A methionine on a strand of the target is the landmark of this binding site, with side chains from both antibody chains gathered around it. The target is a tail fiber assembly protein from Enterobacteriaceae, possibly a single domain of it, and the binder is an antibody Fv. All structures and binding effects described here come from computation, not from experiment.

Target sequence: MMKYLWSVKNNAFFPVALKKNYIAAGWDLSDATPINDEIAAEFMSNPPTGKIRGASSDGMPIWLDVEPEPTPPEITLLPEE

Starting Fv: VH: QVQLQQSGADLVRPGASVKLSCTASGFDIDDYIIHWVKQRPEQGLEWIGRIYADFDSIKYAPKFQDKATLTADTSSNTAYLQLSSLTSEDTAVYYCGRFYFDDSWGQGTTLTVSS VL: DIVMTQSQKLMSTSVGDRVSITCKASQIVNNHLAWYQQKPGQSPKPLIYLASTRHTGVPDRFTGSGSGTDFTLTINNVQSDDLADYFCLQYLTLPRTFGAGTKLELK

Here is the predicted structure of the unmutated complex.
């Protein structure tokens, strides 16, 4: 039996054994589905450098590129006008 | 032990509807995702959709959105594929499967749509 | 839809040979690729998932490799029991799509 549910809405994993506890605590698990244990282990771990967890259109967890922090606007004081 | 038993071969007329069944033993269907696949000799394997009965979570391939309806009855441990407005293009073998780790496929149901 | 291309429809081999069956995705599918074996009159049987992880009970002579778009199923020391059709499946992008298959037969 798989150990985790994966929820795209929550971008999170939920232990199957605690499913009822999370629902009773008010979590919306209506989109959650069981997921392969090896996939869960990879995507519950710390993201690789420059990555953030997201979901594919099949609903699989994937690593997305973190968009580079915008270059701070050149701080230009108002022109001395 | 883990088994998916599908309903027997069916011969139906164009324009009718049919409901194919897939009964699980050795596991509860509301603990797993059940997938459905169509196979034709010249067209190969096509994924129809999937259902997770515990939350009534269903997804369809766009091609089958208006053709197929997936349901499940957890009290009988059975998943269903309903096909509507049948044409000769629906003549195929249909499989149900519990995919991911320790995959189990049903034996297939042959559907023949004949005028 | 992601098109999964198995460029070889038919491969002839001999018992004891090493065979490589390829599968190319039209878009990146990461490692979300599975391989299936199907013999006439039977349902498909799982071989490989996550591009390279063997399903329980699959002999070591079956190996999967590749990532992204280019994938290979290698059968070492081919046995007569390995003569079948082989299909890849991507399960990253909806809808899930299968390759058209490669038939492995004896020379």
């Amino acid at each position: 039996m798989m150990k985790y549910l994966w929820s795209v809405k929550n971008n999170a994993f939920f232990p199957v054994a605690l499913k009822k506890n999370y629902i009773a605590a008010g979590w919306d698990l209506s989109d959650a589905t069981p997921i392969n244990d090896e996939i869960a282990a990879e995507f519950m771990s710390n993201p690789p450098t420059g990555k953030i967890r997201g979901a594919s259109s099949d609903g699989m967890p994937i690593w997305l590129d973190v968009e580079p922090e915008p270059t701070p606007p050149e701080i230009t004081l108002l022109p001395e006008e | 032990q883990v088994q998916l038993q599908q309903s027997g071969a069916d011969l139906v007329r164009p324009g009718a509807s049919v409901k194919l069944s897939c009964t699980a033993s050795g596991f509860d269907i509301d603990d797993y995702i059940i997938h459905w696949v169509k196979q034709r000799p010249e067209q190969g394997l096509e994924w129809i959709g999937r259902i997770y009965a515990d939350f009534d979570s269903i997804k369809y391939a766009p091609k089958f959105q208006d053709k197929a309806t997936l349901t499940a009855d957890t009290s009988s441990n059975t998943a269903y594929l309903q096909l509507s407005s049948l044409t000769s293009e629906d003549t195929a073998v249909y499989y149900c499967g519990r995919f991911y780790f320790d995959d189990s496929w049903g034996q297939g149901t042959t559907l023949t749509v004949s005028s | 839809d992601i098109v999964m291309t198995q460029s070889q429809k038919l491969m002839s081999t001999s018992v004891g040979d090493r065979v490589s069956i390829t599968c190319k995705a039209s878009q990146i599918v990461n490692n979300h690729l599975a391989w299936y074996q199907q013999k006439p009159g039977q349902s498909p049987k799982p071989l490989i998932y996550l591009a390279s992880t063997r399903h329980t009970g699959v002999p070591d002579r079956f190996t999967g490799s590749g990532s992204g778009t280019d994938f290979t199923l290698t059968i070492n020391n081919v046995q007569s029991d390995d003569l079948a059709d082989y299909f890849c499946l991507q399960y990253l992008t909806l809808p899930r799509t299968f390759g058209a298959g490669t038939k492995l037969e004896l020379k």

Numbering runs sequentially along each chain, with no antibody scheme, and binder residues are marked VH or VL. The methionine is target M60, initially met by VH Y100, VL H32 and VL Y91. Nearby, VL CDR-L3 lies along target S56 to D58, while VH CDR-H2 covers a patch around target A32. Each mutant is compared with the parent sequence, meaning the best design so far.

VH Y52R, in CDR-H2, is predicted to weaken binding greatly. The tyrosine rests against target L5, A32, T33 and P34, and with arginine the complex can no longer be modelled reliably. This surface is uncharged and largely nonpolar, so it probably suits a flat ring better than a flexible, charged chain.

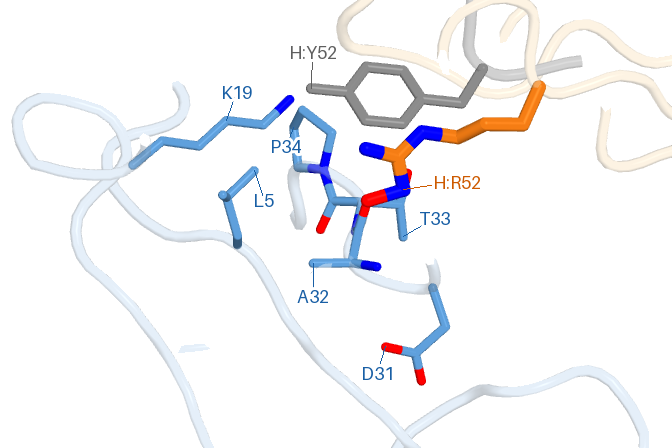
VH Y52R beside target L5, A32, T33 and P34, with the old side chain in gray, the new one in orange and target residues in blue. Only one of the repeated predictions is pictured each time, with dashes for its possible hydrogen bonds; the text follows the consensus of the predictions, so the two can differ.

Combining VH Y32I, Y52R and S57R gives a mutant that ranks far worse. In the parent, VH Y32 of CDR-H1 touches target M2, and VH S57 only grazes target S30 and T33. No dependable binding mode emerges. Since VH Y52R is damaging by itself, the result says little about the other two substitutions.

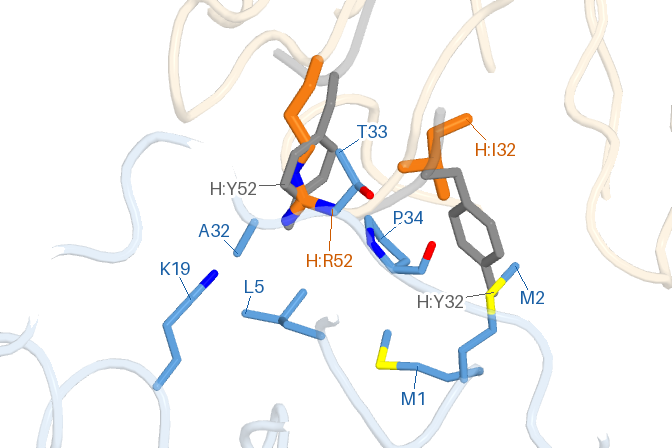
VH Y52R and Y32I, overlaid on the parent's pose, near target M1, M2, L5, A32, T33 and P34.

With VH Y100I, in CDR-H3, the predicted effect is positive. The tyrosine lies against target M60, whereas the isoleucine makes no lasting contact with the target. Its neighbor VH F101, however, now reaches target I39 and M60. Removing one ring may let the next settle onto these hydrophobic side chains, so a substitution can help without touching the target itself. This mutant becomes the parent sequence.

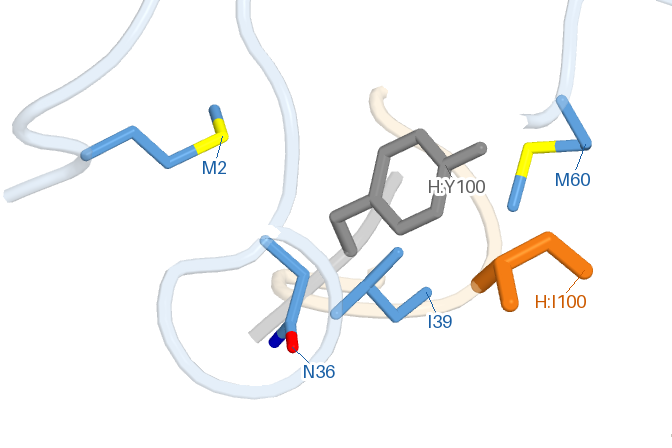
VH Y100I with target M2, N36, I39 and M60.

The pair VL H32D and R96H comes out far behind in the prediction. VL H32 of CDR-L1 contacts target M60, and VL R96 of CDR-L3 forms a salt bridge with target D58. The mutant's placement is uncertain. Either substitution could be responsible, since one brings a charge to a nonpolar side chain and the other takes away an aspartate's positive partner.

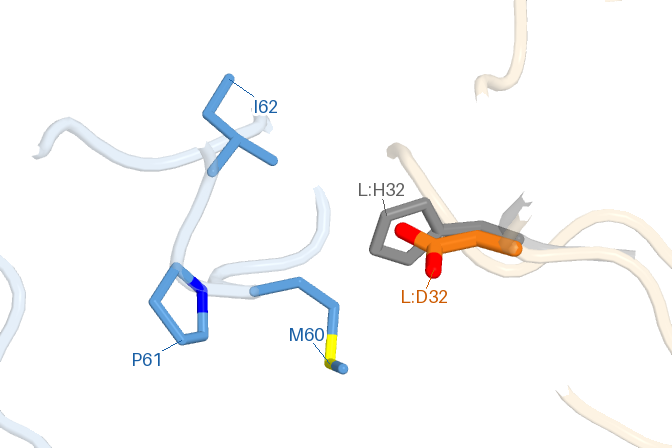
VL H32D, overlaid on the parent's pose, next to target M60, P61 and I62.

On its own, VH S57R ranks much worse. This CDR-H2 serine just brushes target S30, D31 and T33, yet the arginine leaves the Fv without a credible position on the target. Such light contacts do not explain the loss, though a long side chain may simply lack room here.

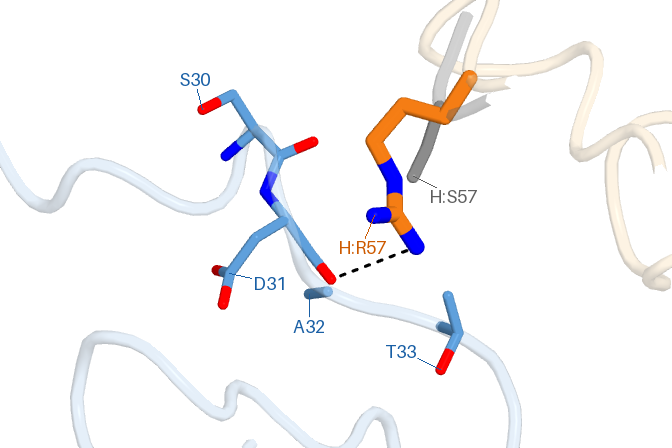
VH S57R near target S30, D31, A32 and T33.

For VH Y52I, the predicted effect is strongly negative. The ring that covers target L5 and A32 to P34 gives way to a branched aliphatic group, and no reliable complex is found. Isoleucine is hydrophobic and uncharged, so arginine's charge cannot be the whole story at this position. The tyrosine's shape and reach probably matter.

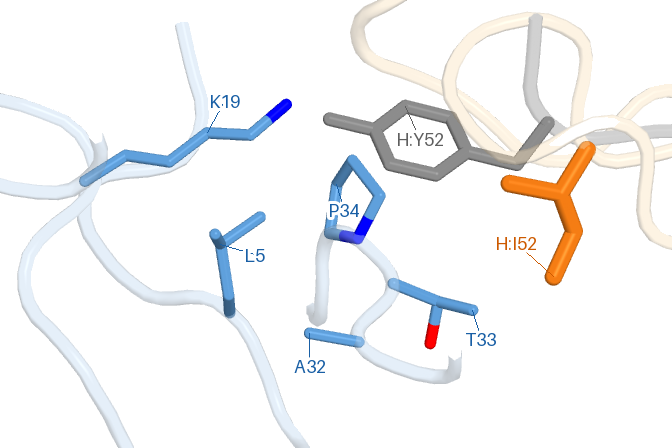
VH Y52I against target L5, A32, T33 and P34.

VH K59E together with VL N30G is predicted to weaken binding sharply. Both original residues are peripheral, with VH K59 skimming target S57 and VL N30 skimming target I62, so the contacts offer little explanation for the mutant's uncertain placement. A glutamate might be repelled by nearby target D58, or a glycine might loosen CDR-L1.

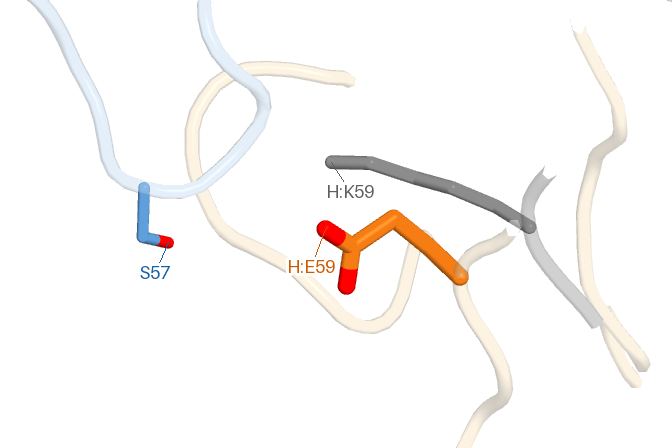
VH K59E beside target S57.

The mutant carrying VH D31G, VH F101T and VL Y91S falls far behind in the prediction. VH D31 has only marginal contact with target M1 and P34, but VH F101 covers target N36, I39 and M60, and VL Y91 also meets M60. The model finds no convincing complex. Trading both rings around the methionine for small polar groups is a plausible cause, although no substitution is isolated.

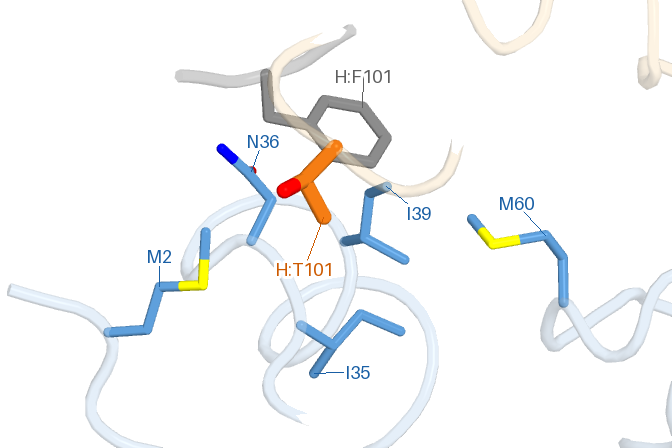
VH F101T with target M2, I35, N36, I39 and M60.

Together, VH I33F, VL H32D and VL R96L rank far worse. They enlarge the CDR-H1 residue lying against target T33, put an acid where histidine meets target M60, and remove the salt bridge to target D58. The binding mode is again unresolved. The VL changes echo the earlier pair at these positions, so the phenylalanine cannot be judged separately.

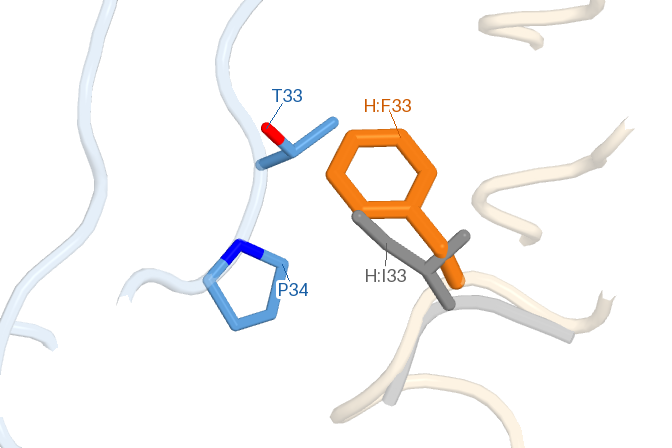
VH I33F, overlaid on the parent's pose, by target T33 and P34.

VH S57V, VH D102E and VL L94Y have a large negative predicted effect. The two VH positions touch the target only lightly, with D102 near target M2. VL L94 is more involved, hydrogen bonding through its backbone to target S57 and nestling against S57 and D58. A tyrosine could crowd that loop, but without a trustworthy structure for the mutant this remains a guess.

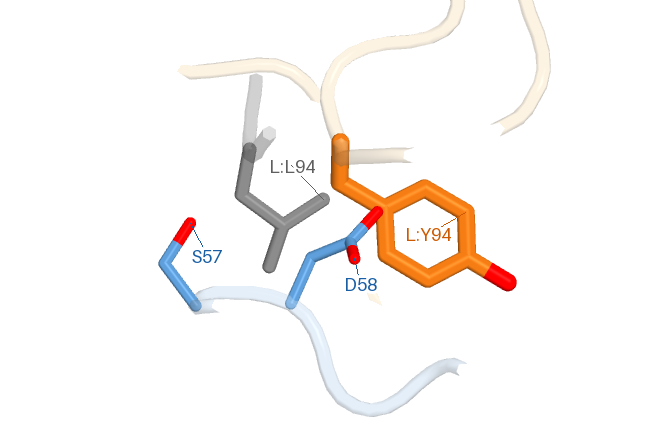
VL L94Y at target S57 and D58.

VH F55W is predicted to weaken binding substantially. This CDR-H2 phenylalanine sits among target L5, K19, L29 and A32, and the tryptophan version cannot be placed with confidence. Both side chains are aromatic, which suggests that the space accepts a single ring more readily than the larger indole.

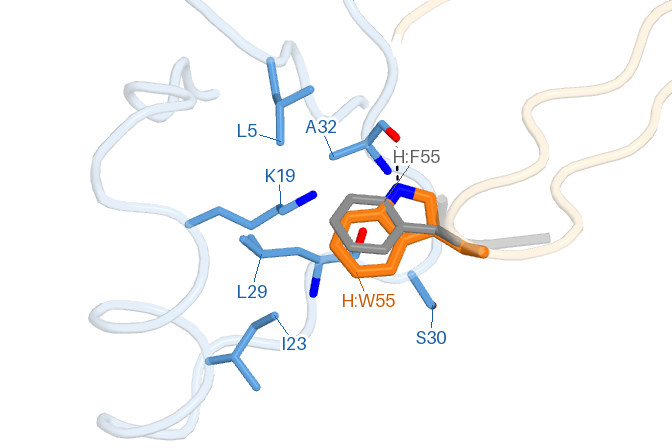
VH F55W among target L5, K19, I23, L29, S30 and A32.

With VH D54Y and VL L92N, the mutant comes out far ahead in the prediction. VH D54 forms a salt bridge with target K19, and the tyrosine instead leans against that lysine, whose long hydrocarbon stem can suit a ring. Exposed salt bridges often contribute little because water competes for both charges. VL N92 gives up the leucine's close fit against target S56 but keeps the backbone hydrogen bonds to S56 and D58. VH D31 also regains its contact with target M1. The credit cannot be divided, and both substitutions enter the parent sequence.

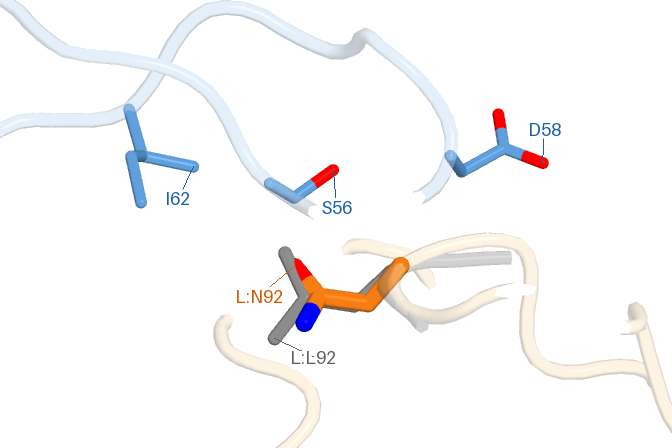
VL L92N alongside target S56, D58 and I62.

The combination of VH I33L, VL H32Y and VL T93D is predicted to strengthen binding. The leucine keeps the isoleucine's contact with target T33. VL Y32 meets target M60 as the histidine does, but also reaches P61 and hydrogen bonds to its backbone. VL D93 turns a glancing contact into a hydrogen bond with target S57.

Elsewhere, VH K59 gains a hydrogen bond to the backbone of target D58, while VH Y52 and F55 draw away from target L5, and VL L94 from target D58. The new polar contacts may outweigh these losses, though no single substitution can claim the gain. All three are carried forward.

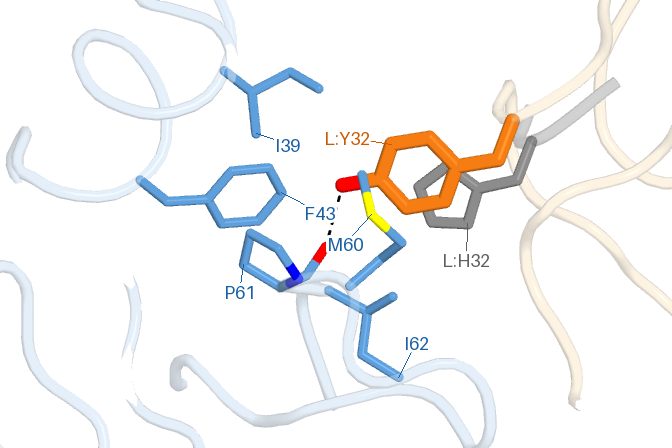
VL H32Y with target I39, F43, M60, P61 and I62.

VH Y52H paired with VH F55R ranks much worse. The histidine only skims the patch around target A32 that the tyrosine covers. The arginine exchanges the phenylalanine's contacts with target I23, L29 and A32 for a salt bridge to D28 and a hydrogen bond to S30. VH R50 gains a salt bridge to target D58, and VH Y32 shifts from target M2 to P34, but VH Y54 leaves target K19 and VH K59 loses its hydrogen bond. The added polar contacts apparently do not repay the lost nonpolar ones.

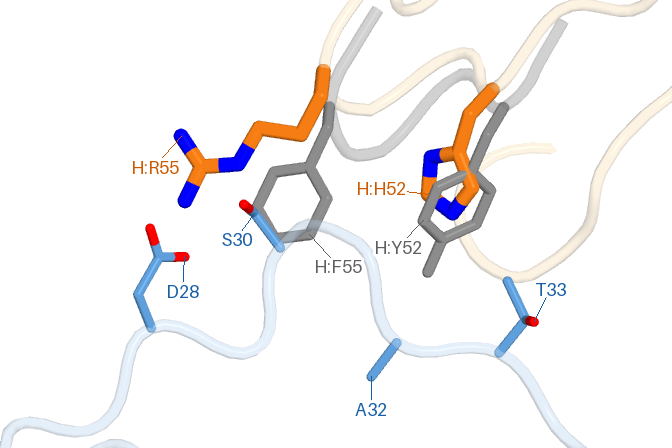
VH F55R and Y52H near target D28, S30, A32 and T33, with the parent overlaid on the mutant's pose.

For VL Y32I with VL Y91N, the predicted effect is heavily negative. Both tyrosines flank target M60, and VL Y32 also supplies the hydrogen bond to the backbone of target P61, which an isoleucine side chain cannot make. No firm binding mode remains. Methionine often interacts favorably with aromatic rings, so losing both may be costly.

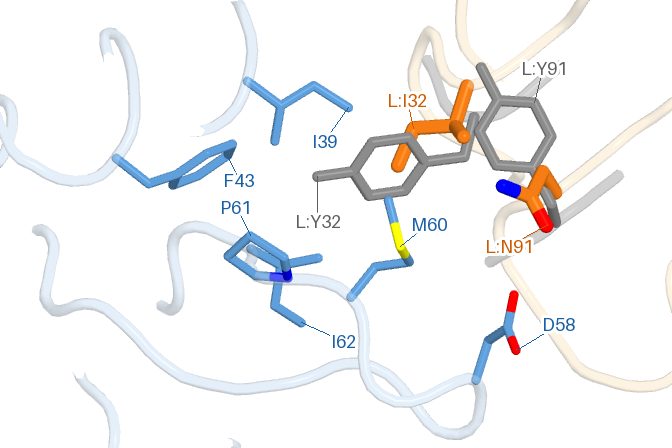
VL Y32I and Y91N around target I39, F43, D58, M60, P61 and I62.

Changing CDR-L3 with VL Y91S, N92V and D93G gives a mutant that comes out behind in the prediction. The serine hardly reaches target M60, and the glycine loses the hydrogen bond to target S57. The valine retains the backbone bonds to target S56 and D58, as leucine and asparagine do, which makes the other two substitutions the likelier causes. New contacts of VH Y52 with target L5 and VL Y32 with target I39 do not appear to compensate.

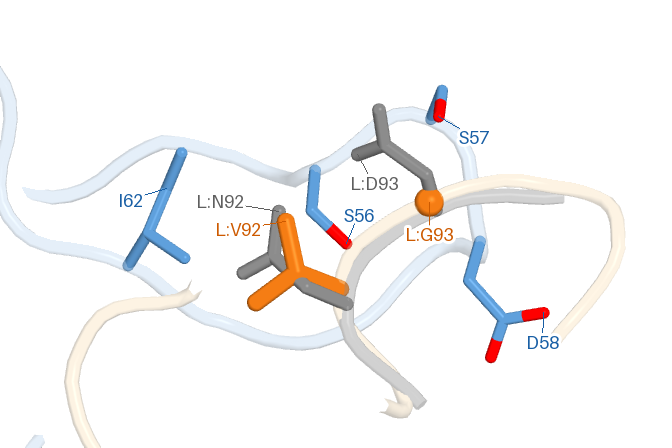
VL N92V and D93G along target S56, S57, D58 and I62.

VH Y52V ranks worse. The valine makes only faint contact with target A32, T33 and P34. Its neighbors adjust, as VH L33 reaches target P34 and VH F55 trades target I23 for L5. The drop is milder than with isoleucine, but the parents differ, so the two are not directly comparable. Both results suggest that a short aliphatic group cannot stand in for the ring.

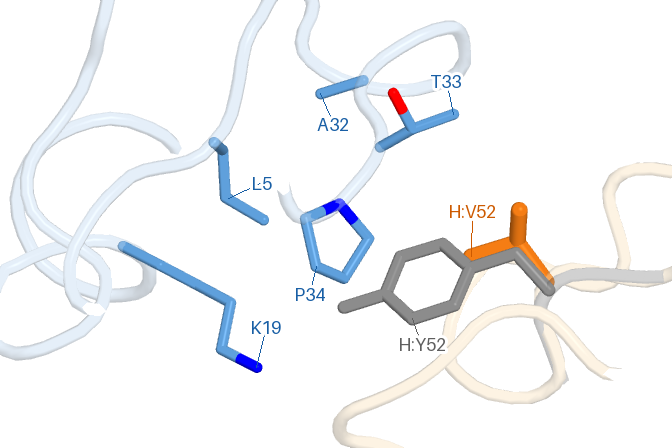
VH Y52V facing target L5, A32, T33 and P34.

VH Y32F with VL D93E leaves predicted binding essentially unchanged. The phenylalanine meets target M2 just as the tyrosine does, and the glutamate preserves the hydrogen bond to target S57. The hydroxyl at the first position and the exact length of the acid at the second seem to matter little. The parent sequence is retained.

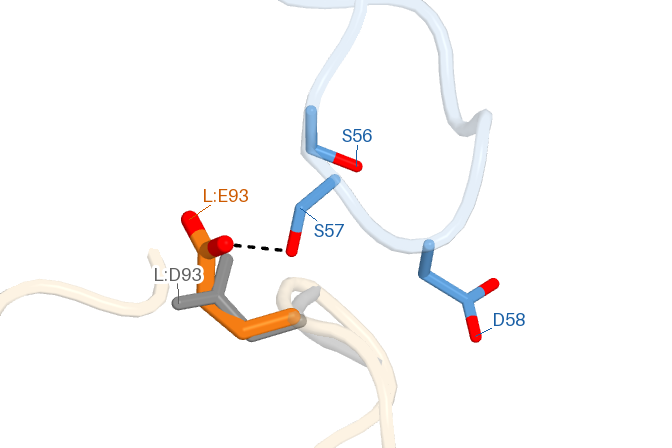
VL D93E next to target S56, S57 and D58.

The best design overall carries VH I33L, D54Y and Y100I with VL H32Y, L92N and T93D. It comes out far ahead of the starting Fv in the prediction, and its interface is modelled with confidence.

Final Fv: VH: QVQLQQSGADLVRPGASVKLSCTASGFDIDDYLIHWVKQRPEQGLEWIGRIYAYFDSIKYAPKFQDKATLTADTSSNTAYLQLSSLTSEDTAVYYCGRFIFDDSWGQGTTLTVSS VL: DIVMTQSQKLMSTSVGDRVSITCKASQIVNNYLAWYQQKPGQSPKPLIYLASTRHTGVPDRFTGSGSGTDFTLTINNVQSDDLADYFCLQYNDLPRTFGAGTKLELK

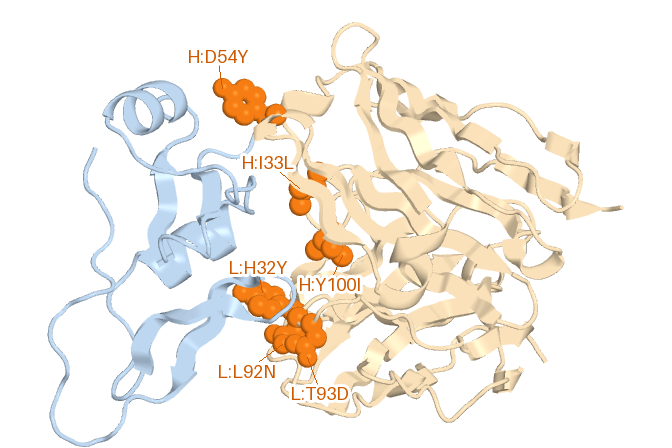
The whole final complex, with the target in pale blue, the binder in pale orange and the side chains that differ from the start as orange spheres.

For this target, the predictions favor aromatic rings around its M60, supplied by VH F101, VL Y91 and VL Y32, the last also bonding to the backbone of target P61. Isoleucine is preferred to tyrosine at VH 100, apparently because it lets VH F101 engage. Beside this cluster, VL L50 meets target I39 and the framework residue VL Y49 hydrogen bonds to target E38.

CDR-H2 provides a second aromatic anchor, with VH Y52 over target A32 to P34, VH F55 against target I23 and L29, and, in the best design, VH Y54 along target K19. In CDR-H1, either tyrosine or phenylalanine at VH 32 appears to suit target M2. Polar partners are favored at target S56 to D58: backbone hydrogen bonds from VL 92 and 94, an acid at VL 93, and the positive side chains of VL R96 and VH K59.

The predictions argue against replacing VH Y52, enlarging VH F55 or putting arginine at VH 57. On the less direct evidence of combined substitutions, they also disfavor stripping the rings from around target M60, placing an acid beside it, or leaving target D58 without its positive partners.